The target is a plasmid stabilization system protein from Gracilinema caldarium.

Target sequence: MNRDIVWSLDASDEFVEIILYITEHSGNNVARTIYEKIIKKIENLVDFPAIGRKVPELESVGNTEYYEIIESPWRIIYRYTENEVYIVSIIDGRRNIEEILYKKIIKGKIW

The binder is a nanobody, numbered sequentially along its chain.

Starting sequence: DVQLVESGGGLVQPGGSLRLSCAASESIENFYLMAWYRQGPGEQRELVAVISYRQISSYADSVKGRFTISRDNAKNMVYLLMSNLRPEDTAVYYCNRQTGGPWGQGTQVTVSS

The two are predicted to dock like this:
């Protein structure tokens, strides 16, 4: 293994909040299953960081550094280098993603 | 690169309490997602609790209300405070920074009369 996975501050909070939401609405067994699926997809990025697609909403404003993988409906936004995969954010894809991402750009969380 | 060492396990009677500790070899201020897992004999490792940077936490139903995950970034420590322990809590407990890196040795918790 030659890449570390690094969770951003925002992504760590967002992930646990998503898991709490799923627990509340669908129960703990479903939440655990989704937790494990997301962790496995992220771990796969160690070896295959280019498997995600570029984030269309960021690409449309000229930012081509960010990629996403999806565990529907959650979009897992990341960037990577030779040595690291940075998990930048995990967002419910049913929300207004453009507004959410724009706020992160203003706050310096993306770019 | 970062080693996590679990400690604080032991043999306790049902109803007892333990505090597990997870010591990091480096600062955990940059390890924003931290978790405790456990593995009973012949079972798969299961998530017990997870804590985010701002200490937002989630628990398995089987431990909710009895276990508390916390973190102390200044001491590079993550804790699992376990109370009202039951025989089914018997397991090796592991902490993990959710990076796909190697697991530590874990710490054995045995709840028995």
């Amino acid at each position: 293994m030659n890449r570390d996975i690094v969770w951003s501050l925002d992504a760590s909070d967002e992930f646990v909040e998503i898991i709490l939401y799923i627990t509340e609405h669908s129960g703990n067994n479903v939440a655990r299953t989704i937790y494990e699926k997301i962790i496995k997809k992220i771990e796969n990025l160690v070896d295959f960081p280019a498997i995600g697609r570029k984030v269309p909403e960021l690409e449309s404003v000229g930012n081509t550094e960010y990629y996403e993988i999806i565990e529907s409906p959650w979009r897992i936004i990341y960037r990577y280098t030779e040595n690291e995969v940075y998990i930048v954010s995990i967002i419910d894809g049913r929300r207004n993603i453009e507004e959410i991402l724009y706020k992160k750009i203003i706050k310096g969380k993306i770019w | 690169d970062v080693q996590l060492v679990e400690s604080g396990g032991g043999l306790v009677q049902p109803g007892g309490s333990l505090r597990l500790s997870c010591a990091a070899s480096e600062s955990i201020e940059n390890f924003y997602l931290m978790a405790w897992y456990r593995q009973g004999p012949g079972e798969q490792r299961e998530l017990v609790a997870v804590i985010s940077y701002r200490q937002i936490s989630s628990y398995a139903d089987s431990v909710k209300g009895r276990f508390t995950i916390s973190r102390d970034n200044a001491k590079n420590m993550v804790y699992l405070l376990m109370s009202n322990l039951r025989p089914e809590d018997t397991a090796v407990y592991y902490c993990n920074r959710q990076t796909g890196g190697p697991w530590g040795q874990g710490t054995q918790v045995t709840v028995s009369s």

The site spans a target strand (Asp4 to Trp7), a helix bearing Leu9, Asp13 and Val16, and nearby helical residues including Tyr35 and Ile39. All structures and changes in binding here are computed, not measured in the lab.

What does Leu33→Lys do in CDR1, where the leucine rests against target Trp7, Ser12 and Phe15?

Result: It is predicted to be severely damaging, and no reliable pose emerges. This largely nonpolar patch probably cannot accommodate a buried charge.

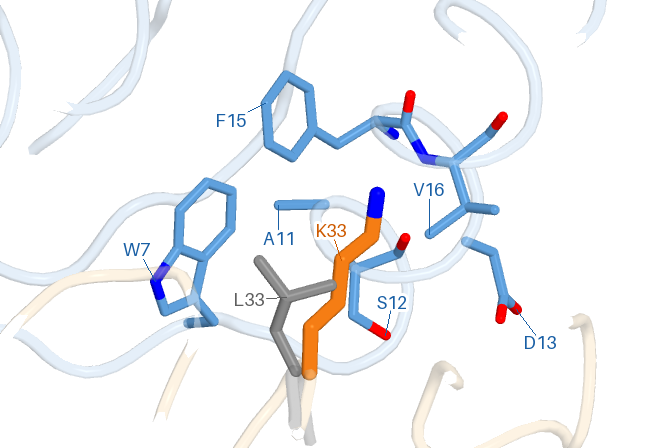
Leu33→Lys overlaid on the earlier pose near target Trp7, Ser12 and Phe15, with the old side chain gray, the new orange and target residues blue. The close-ups each come from a single predicted structure, whose polar contacts are dashed; the description keeps to bonds found in a majority of the models.

How does Leu33→Ile + Ile51→Val + Ser57→Asn fare? Besides Leu33, it alters two CDR2 residues that graze target Val16, with Ser57 also near Leu20.

Result: It greatly underperforms in silico, leaving the pose uncertain. Leucine's shape may matter at 33, but the replacements cannot be separated.

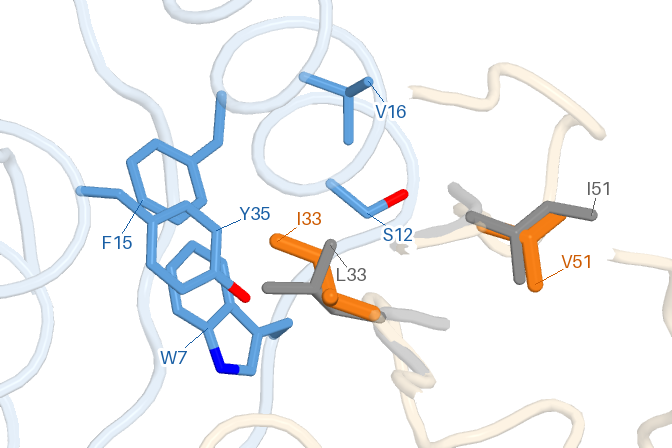
Leu33→Ile and Ile51→Val on the earlier pose, near target Trp7, Phe15 and Val16.

What follows from Ile56→Met + Thr99→Asn? Ile56 in CDR2 lies against target Asp13, Val16 and Glu17, and Thr99 in CDR3 against Ile5.

Result: The pair is expected to hurt badly, and the binder cannot be placed reliably. Either replacement could disturb the packing.

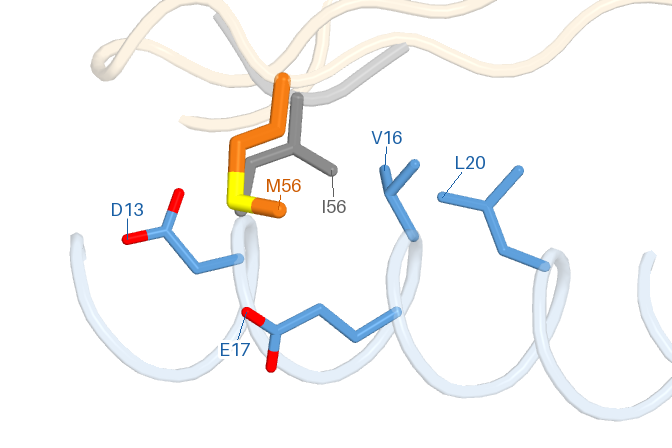
Ile56→Met on the earlier pose, beside target Asp13, Val16 and Glu17.

What about Tyr53→Ile? This CDR2 tyrosine touches target Leu9 and makes a backbone hydrogen bond with Ser12.

Result: The replacement is computed to be unfavorable. The pose shifts, leaving Ile53 only brushing target Arg32 and Tyr35, while CDR1 loses contacts with target Ser8, Leu9 and Ser12. A bulky, branched side chain may fit this loop position poorly.

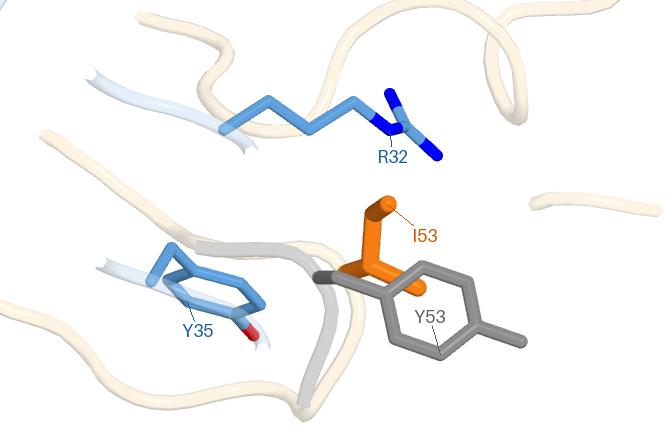
Tyr53→Ile near target Arg32 and Tyr35, with the old binder overlaid on the new pose.

How does CDR2 respond to Ser52→Lys + Arg54→Gln + Ile56→Val? All three old residues contact target Asp13, Ser52 through a hydrogen bond and Arg54 through a salt bridge.

Result: The variant is predicted to impair binding sharply and yields no dependable pose. Crowding at 52 and lost charge at 54 are both plausible causes.

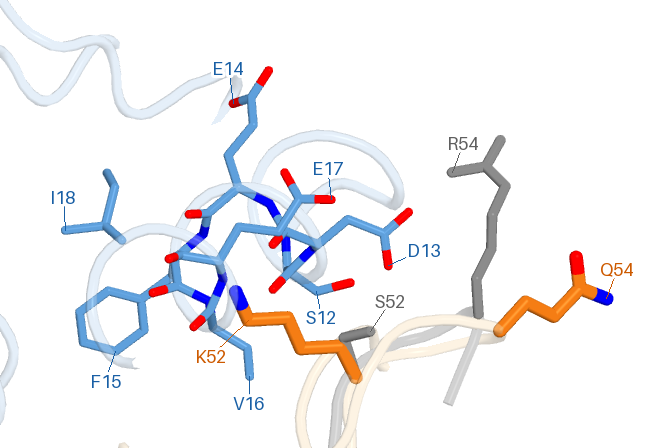
Ser52→Lys and Arg54→Gln on the earlier pose, along target Ser12 to Ile18.

What does Ser57→Ile + Gly101→Arg do? Ser57 skims target Val16 and Leu20, and Gly101 in CDR3 has no lasting contact.

Result: It outperforms the start in silico and becomes the working design. Arg101 forms a salt bridge with target Asp4, Ile57 remains peripheral, and binder Tyr59 loses its backbone hydrogen bond with target Asn28. The charge pair may explain the gain, though neither replacement is tested alone.

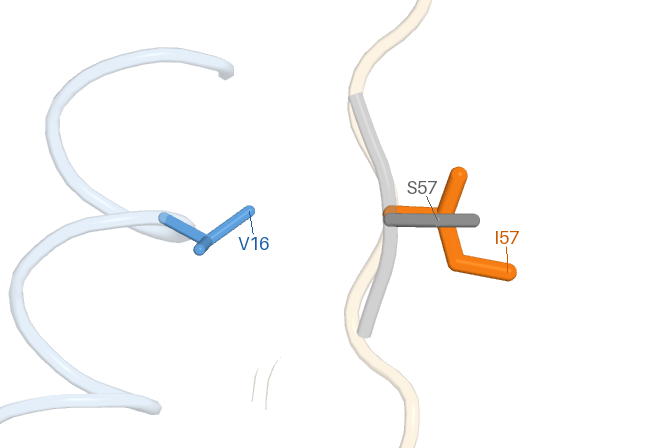
Ser57→Ile beside target Val16.

What is the effect of Ser52→Thr + Gly100→Ser? Ser52 sits against target Ser12, Asp13 and Val16, while Gly100 in CDR3 just reaches Glu43.

Result: The pair is computed to be highly unfavorable, with no trustworthy pose. Threonine keeps the hydroxyl at 52, so the loss of glycine's backbone freedom may be the greater problem.

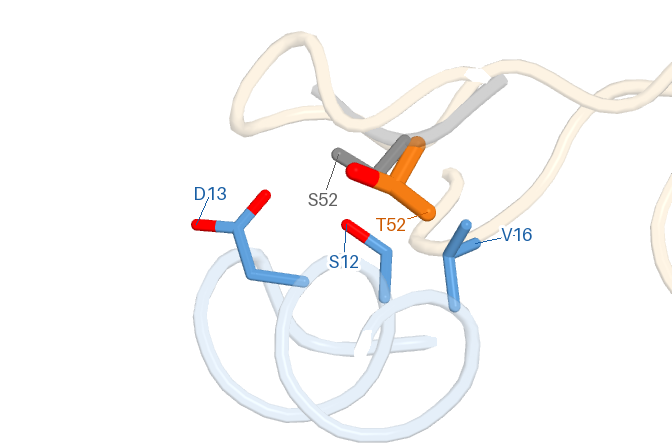
Ser52→Thr on the earlier pose, among target Ser12, Asp13 and Val16.

How does Arg54→Phe + Gly100→Asn compare? Arg54 touches target Leu9 and pairs with Asp13, and Gly100 borders Glu43.

Result: It falls far below the working design in silico, without a settled pose. Phenylalanine cannot form the salt bridge, and the glycine is again gone; either could be responsible.

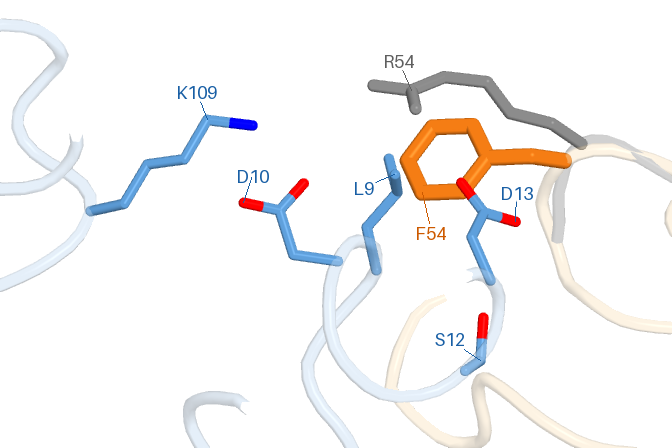
Arg54→Phe on the earlier pose, near target Leu9, Asp10 and Asp13.

What happens in CDR1 with Asn30→Leu + Tyr32→Leu? Asn30 contacts target Val6, and Tyr32 lies along Trp7, Ser8 and Leu9.

Result: The variant is expected to hurt considerably. The binder docks differently, with Leu32 against target Ile19, Ala31, Arg32 and Tyr35, and Leu30 making a backbone hydrogen bond with target Arg32. Two leucines may suit the exposed strand edge poorly.

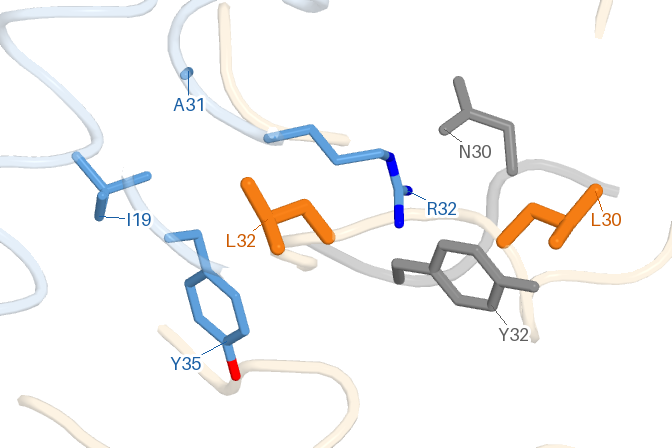
Tyr32→Leu and Asn30→Leu near target Ile19, Arg32 and Tyr35, with the old binder overlaid on the new pose.

What comes of Arg54→Gly + Ser58→Tyr + Arg97→Tyr? Arg54 pairs with target Asp13, Ser58 in CDR2 touches Leu20, and Arg97 in CDR3 lightly contacts Asp4 and Trp7.

Result: The combination is predicted to be very damaging, and its pose is unresolved. Removing two positive charges near target aspartates may contribute, as may the bulk at 58.

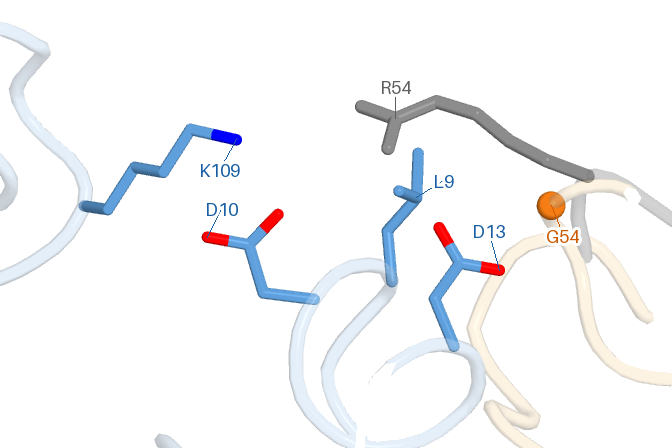
Arg54→Gly on the earlier pose, near target Leu9, Asp10 and Asp13.

What does Tyr32→Asn do at the contact with target Trp7, Ser8 and Leu9?

Result: It is predicted to improve binding and joins the working design. Asn32 keeps those contacts and hydrogen-bonds to the backbone of target Trp7, while binder Gln98 gains packing against that tryptophan. A short amide seems well matched to the exposed backbone.

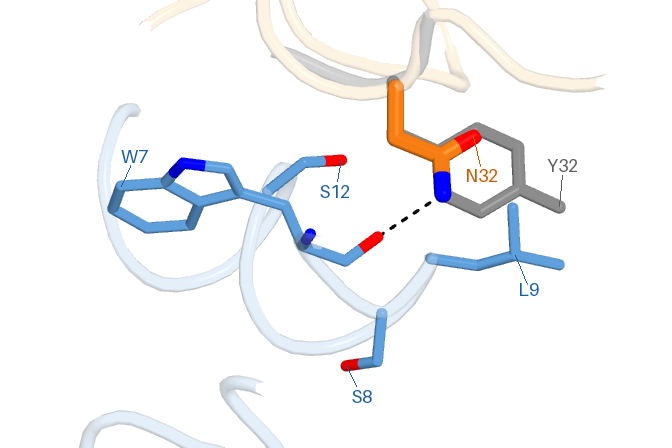
Tyr32→Asn beside target Trp7, Ser8 and Leu9.

What about Arg54→Tyr alone, at the salt bridge with target Asp13?

Result: A large loss of binding is predicted, with no convincing pose. This isolates position 54 and suggests that its positive charge matters, consistent with the variants containing glutamine, phenylalanine or glycine there.

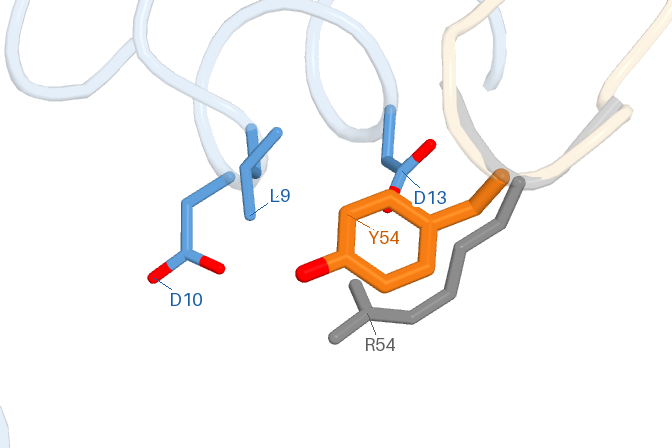
Arg54→Tyr on the earlier pose, near target Leu9, Asp10 and Asp13.

How does Ile56→Arg + Ile57→Trp + Arg97→Lys perform? Ile56 packs against target Asp13, Val16 and Glu17, Ile57 grazes Val16 and Leu20, and Arg97 now pairs with Asp4.

Result: It underperforms by a wide margin in silico. Arg56 gains a salt bridge with target Glu17 but leaves Asp13, Trp57 stays marginal, and Lys97 keeps the pairing with target Asp4. Binder Tyr37 loses its hydrogen bond to target Tyr35, and binder Gln98 its packing on target Trp7. The added salt bridge apparently cannot offset a poorer fit.

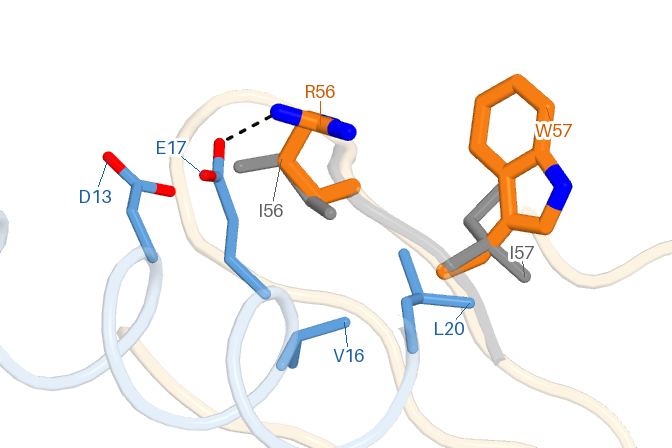
Ile56→Arg and Ile57→Trp near target Asp13, Val16, Glu17 and Leu20.

What does Ser52→Thr + Tyr53→Ser + Arg101→Asp change? Ser52 hydrogen-bonds to target Asp13, Tyr53 contacts Leu9 and Ser12, and Arg101 pairs with Asp4.

Result: It is predicted to be tolerated, about level with the working design, and is not kept. Thr52 preserves serine's contacts, Ser53 only brushes target Leu9, and Asp101 makes no lasting contact. Binder Arg54 trades a backbone hydrogen bond with target Asp13 for a bond to Leu9's backbone. Binder Glu46 pairs with target Arg32, while binder Tyr37 and Val50 lose contacts with target Tyr35. Gains and losses may cancel, but neither Tyr53 nor Arg101 appears indispensable.

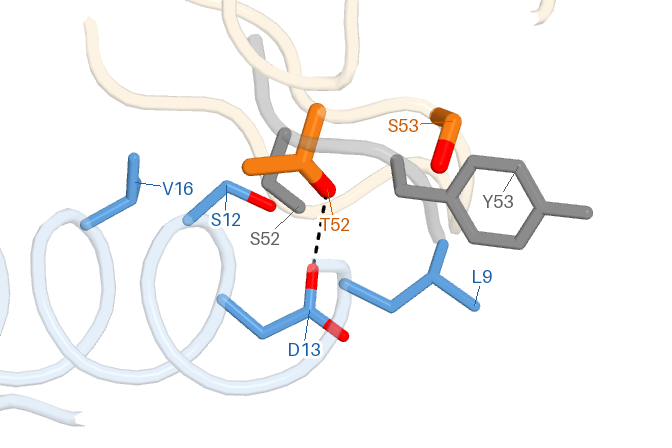
Ser52→Thr and Tyr53→Ser near target Leu9, Ser12, Asp13 and Val16.

How does Ser52→Thr + Gln98→Val + Thr99→Ala fare? Ser52 bonds to target Asp13 and Thr99 touches Ile5. Gln98 packs against target Trp7 and Ile39, hydrogen-bonding to Tyr35 and, through its backbone, to Trp7.

Result: The variant is computed to be favorable and becomes the working design. Thr52 and Ala99 retain the old contacts, and Val98 gives up only the bond to target Tyr35. Binder Arg54 gains a hydrogen bond to target Leu9's backbone, and binder Lys64 one to target Asn28. Binder Tyr53 and Arg54 lose backbone bonds with the helix, and binder Val50 leaves target Tyr35. Valine may suit its nonpolar neighbors better, though the credit cannot be assigned to one replacement.

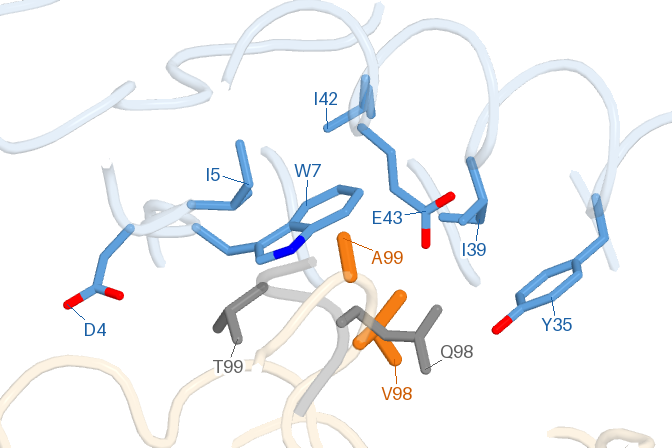
Gln98→Val and Thr99→Ala near target Ile5, Trp7, Tyr35 and Ile39.

What follows from Asn32→Phe + Ser58→Asp + Arg97→Asn? Asn32 bonds to the backbone of target Trp7, Ser58 touches Leu20, and Arg97 pairs with Asp4.

Result: It is expected to hurt severely, and no reliable pose is found. It gives up the side chains behind a hydrogen bond and a salt bridge and adds a charge by a leucine, any of which could contribute.

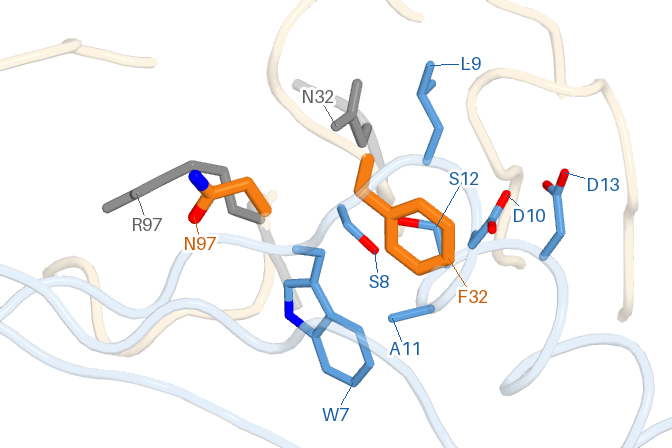
Asn32→Phe and Arg97→Asn on the earlier pose, with target Trp7 to Asp13 drawn.

The best design carries Tyr32→Asn + Ser52→Thr + Ser57→Ile + Gln98→Val + Thr99→Ala + Gly101→Arg. It far outperforms the start in silico, and its interface is predicted with confidence.

Final sequence: DVQLVESGGGLVQPGGSLRLSCAASESIENFNLMAWYRQGPGEQRELVAVITYRQIISYADSVKGRFTISRDNAKNMVYLLMSNLRPEDTAVYYCNRVAGRPWGQGTQVTVSS

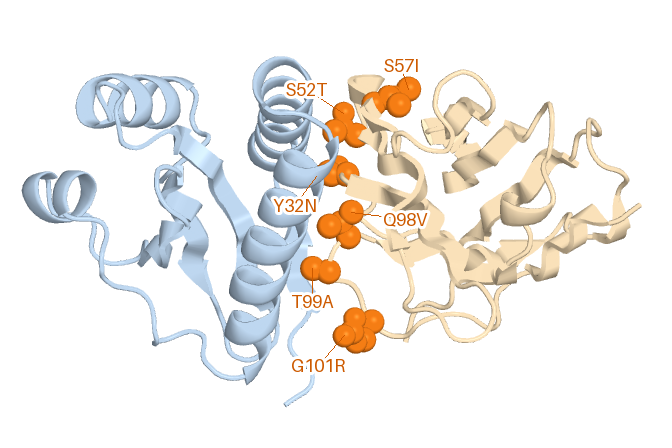
The final complex, with the target pale blue, the binder pale orange and side chains changed from the start as orange spheres.

Around target Trp7, the predictions favor a binder with asparagine at 32 to bond to the backbone and leucine at 33 for packing. Compact nonpolar residues at 98 and 99 fit against target Trp7, Ile39 and Ile5, with arginine at 97 facing target Asp4. Along the helix, they favor serine or threonine at 52, isoleucine at 56, and arginine at 54, which finally pairs with target Asp10 and Asp13.

The clearest things to avoid are lysine at 33, isoleucine at 53 and the loss of Arg54. On weaker evidence from combined replacements, the predictions also favor keeping binder Gly100 and Ser58 and avoiding long side chains at 52 and 56.